Target, the PH domain of mouse pleckstrin homology domain-containing family M member 1: GLMKLGTVARRGAMGIWKEFFCELSPLEFRLYLSDEERTCVESCSLLRCEAVGPAHSDGRFELVFSGKKLALRASSQDEAEDWLDRVREALQ

Starting design, a 64-residue minibinder: QITFTPEEPEELAQRLFDIVDREPSERGIEFLQFFFDVGDQELSEEEEQEFWSEVLAFVLELEQ

Modelled complex:
């Protein structure tokens, strides 16, 4: 079932960020264009998750999958910690 | 061949994001996927200019 939804920024080329509407379920972390337009841009299998980074004071955190690292930013450190807690729970 | 300053890449990226968020398309999604997949990788100056030239053409066509 659904574990968390919310807006998370992702860092791309040249350090430029874009916000996505993100969905965490027990099996996947998915990035949608927005809440209003739920077109999936990327889906990452938690079975391939190799590491989760710490939450930083500005809300940054990382999710590391086989062959890919997601550099992410939540609205606050507390929100980033909640995302990480939910991911760790799903990985159990 | 088009050369961009740092300010122009950020503005162009935002224009791309706005278009794709408002009117998603297969081509626009491909630009986003590439943009975020290469995130930490260093592209050559030529590869970056080629990418931004293609994005500019796409954005100008759709902003009409």
């Amino acid at each position: 079932g659904l574990m968390k939804l919310g807006t998370v920024a992702r860092r791309g080329a040249m350090g430029i960020w874009k916000e996505f509407f993100c969905e965490l379920s027990p099996l996947e972390f998915r990035l949608y264009l927005s809440d209003e337009e739920r077109t999936c841009v990327e889906s990452c299998s938690l079975l391939r998750c190799e590491a989760v980074g710490p939450a930083h004071s500005d809300g940054r955190f990382e999710l590391v999958f086989s062959g890919k690292k997601l550099a992410l930013r939540a609205s606050s450190q507390d929100e980033a910690e909640d995302w990480l807690d939910r991911v760790r729970e799903a990985l159990q | 061949q088009i050369t961009f300053t740092p300010e122009e890449p950020e503005e162009l990226a935002q224009r791309l994001f706005d278009i794709v968020d408002r009117e998603p398309s297969e081509r626009g999604i491909e630009f986003l996927q590439f943009f975020f997949d290469v995130g930490d990788q260093e592209l050559s100056e030529e590869e970056e200019q080629e990418f931004w030239s293609e994005v500019l053409a796409f954005v100008l066509e759709l902003e009409q």

The site lay mostly on the target's β-strands. G12, A13, I16, F20 and V41, with loop residues M14 and L33, offered nonpolar surface among the charged R10, R11, K18, E42, K68 and K69. Binder helix 1 ran past target M14, I16, K18 and L33, helix 2 laid L32, F35 and F36 across the strands, and helix 3 reached target M14. All structures and binding outcomes here were computed, not measured.

## Trial 1: positions 20 and 37

V20→R with D37→E sharply reduced predicted binding relative to the start, which remained the working design. The arginine kept valine's contact with target L33 but brought positive charge near target K18, a plausible source of repulsion. The glutamate lost aspartate's salt bridge to target K68, along with its unfavorable proximity to target E42.

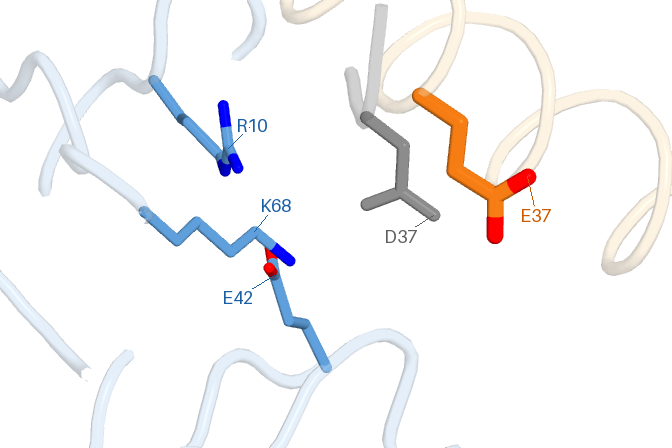
D37→E near target R10, E42 and K68, with the old side chain gray, the new one orange and target residues blue. These views use one predicted model apiece and draw its polar contacts as dashes; the discussion ignores those that don't recur across predictions.

## Trial 2: positions 52 and 62

With W52→F and L62→E, predicted affinity was about the same. Phenylalanine rested against target M14 as tryptophan had, suggesting that a smaller ring sufficed. Position 62 had no lasting target contact in either form.

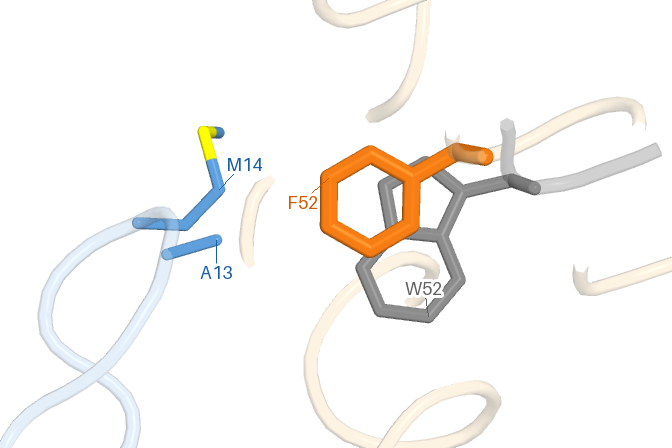
W52→F beside target A13 and M14.

## Trial 3: positions 33 and 35

Q33→R and F35→H made the modelled interaction much weaker, and the binder could not be placed reliably. Q33 had hydrogen-bonded to the backbone of target V41. F35 had covered target G12, A13 and I16 while forming a backbone-to-backbone hydrogen bond with that alanine. Polar histidine may have suited this patch poorly, though either swap could have been responsible.

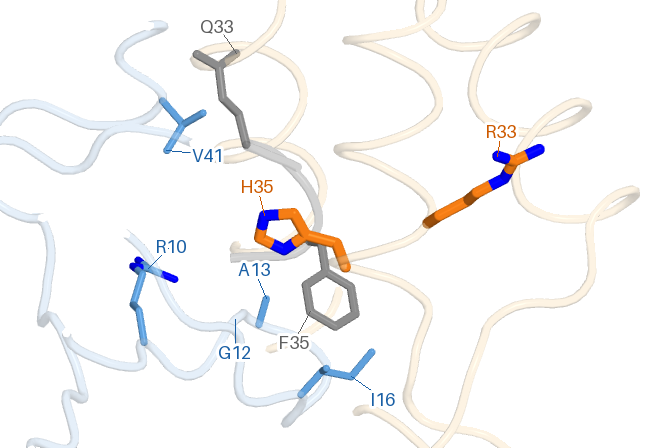
F35→H and Q33→R with target R10, G12, A13, I16 and V41.

## Trial 4: positions 33 and 36

Q33→Y plus F36→L left predicted binding essentially unchanged. Tyrosine gave up the hydrogen bond and only grazed target V41 and K68. F36 had spanned target R10, R11, G12, K18 and F20, whereas leucine met R10, F20 and E42. Elsewhere, binder D37 lost its salt bridge and binder D40 gained one to target R10, so gains and losses may have balanced.

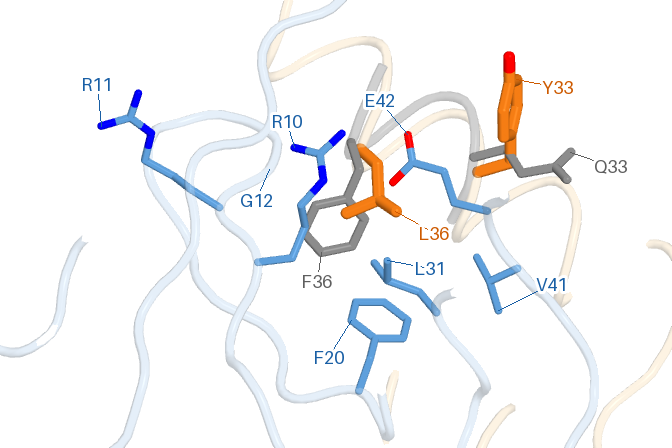
F36→L and Q33→Y among target R10, F20, V41 and E42.

## Trial 5: positions 35 and 36

Predicted affinity was far lower with F35→I and F36→E. No dependable binding geometry emerged once both rings had left the strand surface around target G12. Burying a carboxylate beside target F20 was probably costly despite the nearby basic residues, and branched isoleucine may have fitted less well than a flat ring.

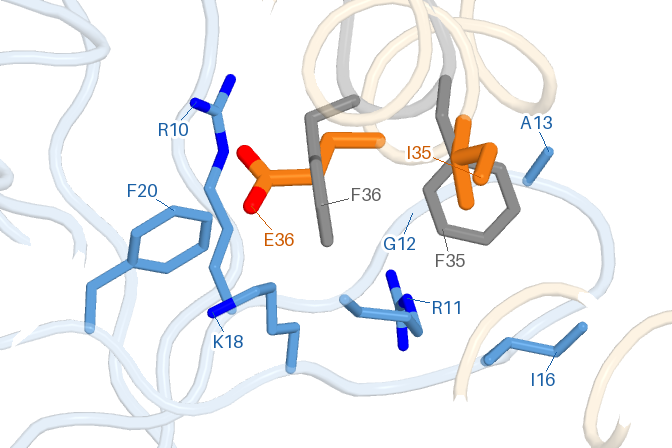
F36→E and F35→I overlaid on the earlier pose, by target R10, G12, A13, I16 and F20.

## Trial 6: positions 9 and 29

The variant with P9→W and I29→Y was predicted to bind more weakly. Tryptophan kept proline's contact with target M14, and tyrosine settled against target T39, which isoleucine had only brushed. However, binder P24 lost contact with target E37, and binder D37 lost its bridge to target K68. The added bulk may have shifted the binder.

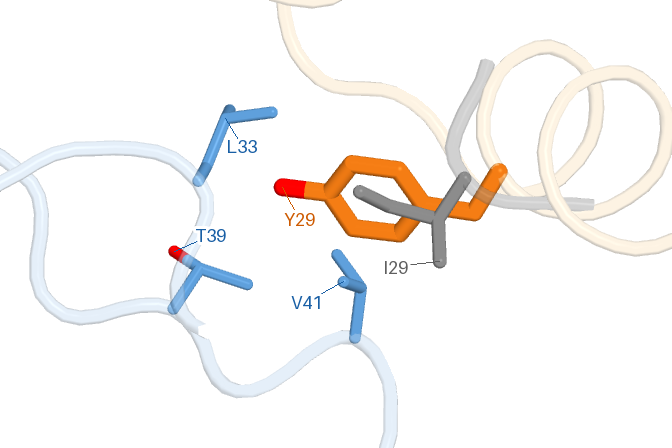
I29→Y near target L33, T39 and V41.

## Trial 7: positions 3 and 37

T3→V with D37→E made little difference to predicted affinity. Position 3 stayed off the interface. The glutamate again lost the bridge to target K68, while binder D40 gained one to target R10. The K68 bridge therefore looked dispensable, making V20→R the likelier cause of the drop in trial 1.

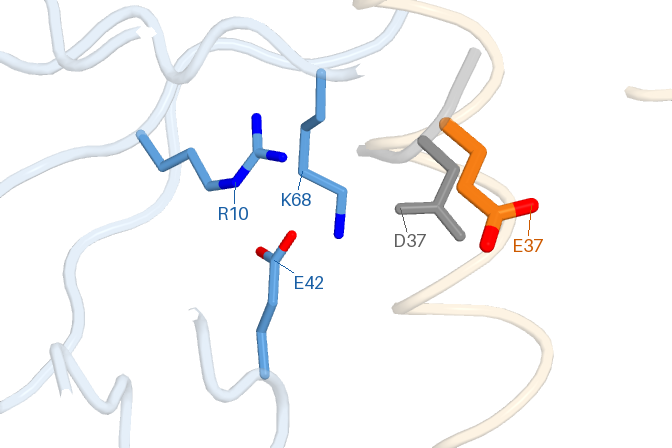
D37→E with target R10, E42 and K68.

## Trial 8: positions 17 and 52

F17→Q and W52→V were predicted to diminish binding greatly, and the binder's placement became uncertain. F17 had lain against target I16 and K18, and W52 against target M14. Making one polar and the other much shorter probably removed too much hydrophobic contact.

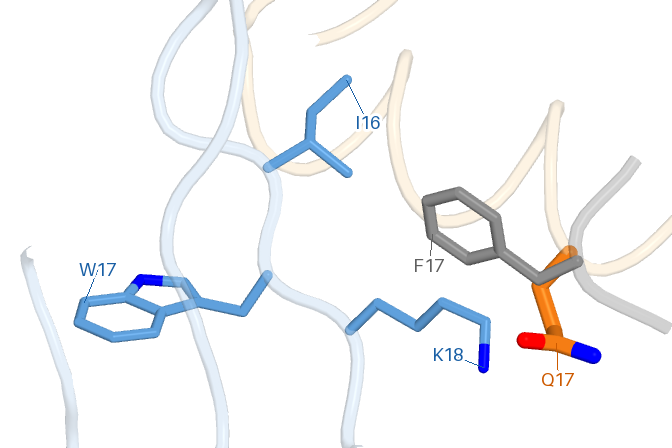
F17→Q superimposed on the earlier pose, beside target I16, W17 and K18.

## Trial 9: positions 17 and 48

The modelled interaction also got much weaker with F17→H and E48→D. Histidine still met target K18 but no longer I16, while position 48 only skimmed target M14 before and after. The lost nonpolar contact at position 17 seemed the likelier explanation.

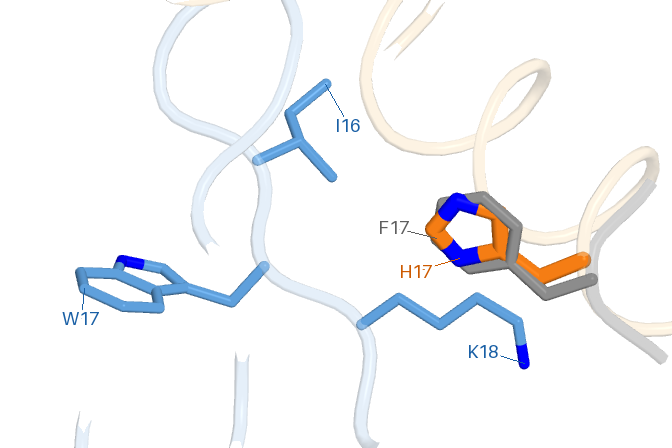
F17→H beside target I16, W17 and K18.

## Trial 10: positions 20 and 24

After V20→W and P24→R, predicted binding was greatly reduced, with no trustworthy arrangement of the complex. Both original residues had touched target L33, and P24 also met target E37. That glutamate might have welcomed an arginine, but this edge may have lacked room for such large replacements.

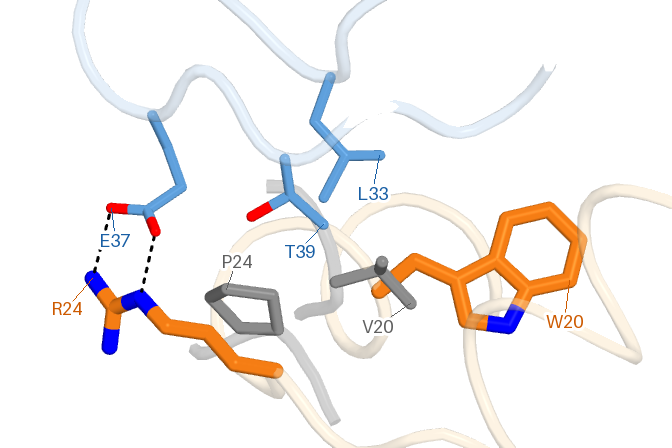
P24→R and V20→W near target L33, E37 and T39.

## Trial 11: positions 13 and 52

Binder swaps A13→K and W52→F gave far lower predicted affinity. Their respective contacts with target I16 and M14 persisted, so the contacts did not explain the fall. Since W52→F had been tolerated in trial 2, suspicion fell on the long, charged lysine beside nonpolar target I16.

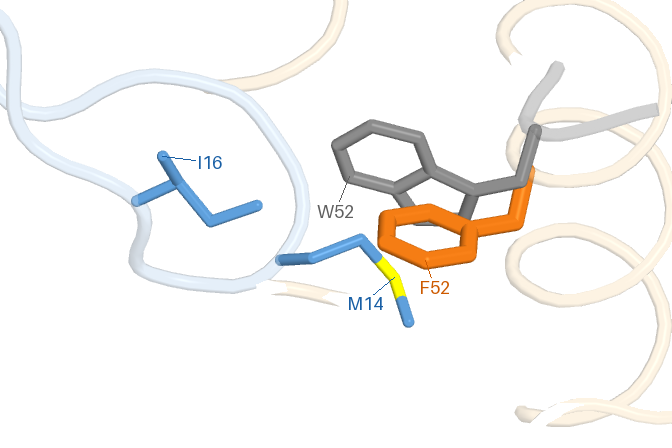
W52→F near target M14 and I16, with the old binder laid onto the new pose.

## Trial 12: positions 17 and 36

With F17→W and F36→W, the binder was predicted to bind much more weakly. Tryptophan at 17 kept target K18 but lost I16, just as histidine had. At 36 it retained phenylalanine's neighbors, so the larger ring reached nothing new. Either could have fitted poorly.

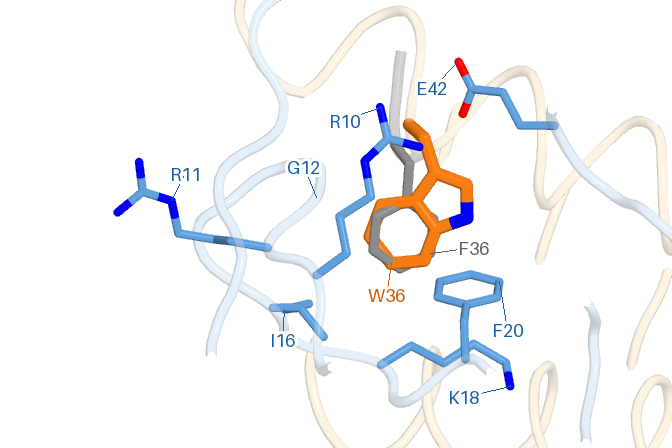
F36→W against target R10, R11, G12, K18 and F20.

## Trial 13: positions 32 and 35

L32→K together with F35→L weakened the modelled interaction severely and left the binding mode unresolved. L32 had sat against target K18 and V41, where a lysine could face both repulsion and partial burial. Leucine at 35 may also have covered target G12 and A13 less well than phenylalanine.

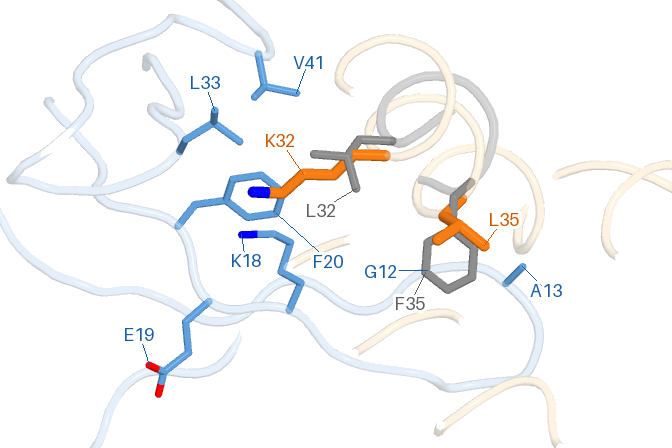
F35→L and L32→K overlaid on the earlier pose, with target G12, A13, K18 and V41.

## Trial 14: positions 10 and 36

E10→Y and F36→W lowered predicted affinity steeply. Tyrosine made only glancing contact with target I16, against which glutamate had rested. Tryptophan hydrogen-bonded to the backbone of target R10 and R11, but this did not rescue the pair. Both F36→W variants fared badly, suggesting excess bulk, although neither isolated that swap.

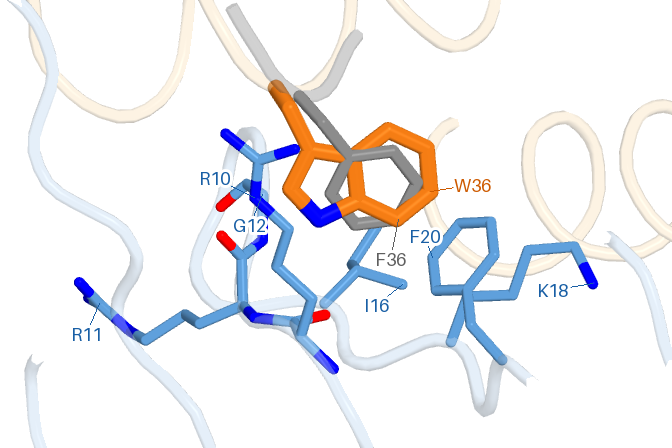
F36→W among target R10, R11, G12, K18 and F20.

## Trial 15: positions 24 and 52

Predicted binding held roughly steady with P24→L and W52→M, so the working design was still the starting sequence. Leucine kept target E37 but let go of target L33. Methionine preserved the contact with target M14, suggesting that position 52 did not need an aromatic ring.

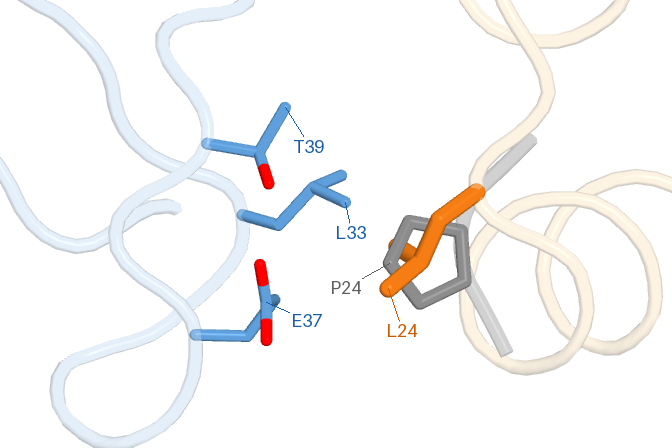
P24→L near target L33, E37 and T39.

## Trial 16: positions 28 and 36

G28→V and F36→L were predicted to boost binding, and both entered the working design. Leucine kept only target R10 and F20 from phenylalanine's footprint. Along helix 2, binder I29, L32 and Q33 gained packing against target T39, F20 and V41, respectively, although binder D21 lost its salt bridge to target K18.

Position 28 made no persistent target contact before or after. Replacing flexible glycine may have steadied the helix while the smaller leucine let it settle. F36→L had been neutral alongside Q33→Y, and neither swap here was tested alone.

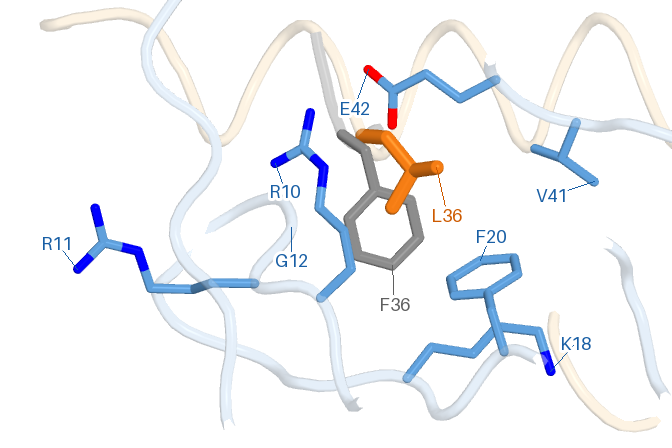
F36→L with target R10, R11, G12, K18 and F20.

## Trial 17: positions 9 and 52

Adding P9→A and W52→M gave a binder predicted to bind more tightly than the new working design, and both swaps were kept. In that background, P9 had only brushed target M14 and I16, whereas alanine nestled against M14. Methionine retained tryptophan's contact with target M14 but dropped the one with I16.

Alanine's helical preference and methionine's flexibility may have improved the fit around target M14. W52→M had been neutral in trial 15, with a different partner and background, so the credit could not be divided.

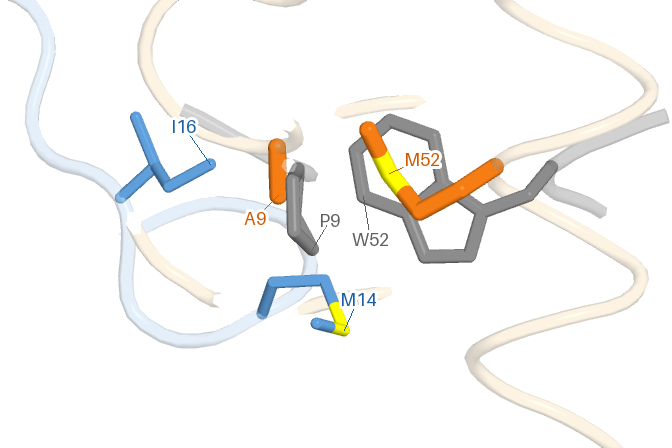
W52→M and P9→A around target M14 and I16.

## The resulting design

The best design carried P9→A, G28→V, F36→L and W52→M, with a confidently modelled interface and far higher predicted affinity than the start.

Its sequence: QITFTPEEAEELAQRLFDIVDREPSERVIEFLQFFLDVGDQELSEEEEQEFMSEVLAFVLELEQ

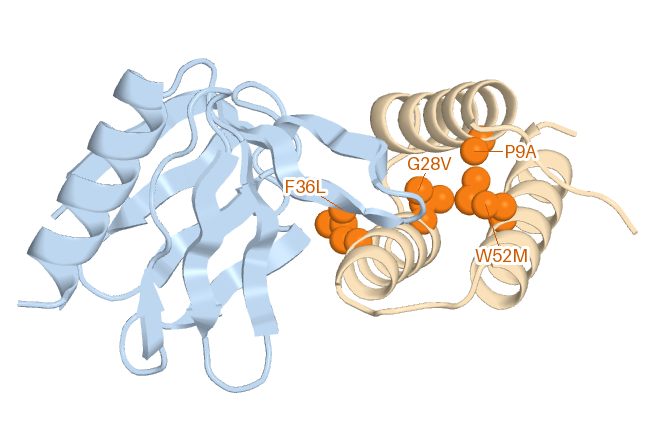
The whole final complex, with the target pale blue, the binder pale orange and side chains changed from the start as orange spheres.

The predictions favored close-fitting nonpolar contact across the target's strands. On binder helix 2, that meant phenylalanine at 35 over target G12, A13 and I16, leucine at 32 against target K18, F20 and V41, and leucine at 36 against target R10 and F20, paired with valine at 28. On helix 1, they favored keeping F17, the small A13 and E10 around target I16, and compact V20 beside target L33. Target M14 was best served by alanine at binder position 9 together with methionine at 52.

Individual salt bridges appeared negotiable. Allowing for the paired swaps, the predictions argued against positive charge at binder positions 13, 20 and 32, polar replacements at 17, 35 and 36, and tryptophan at 17, 20 and 36.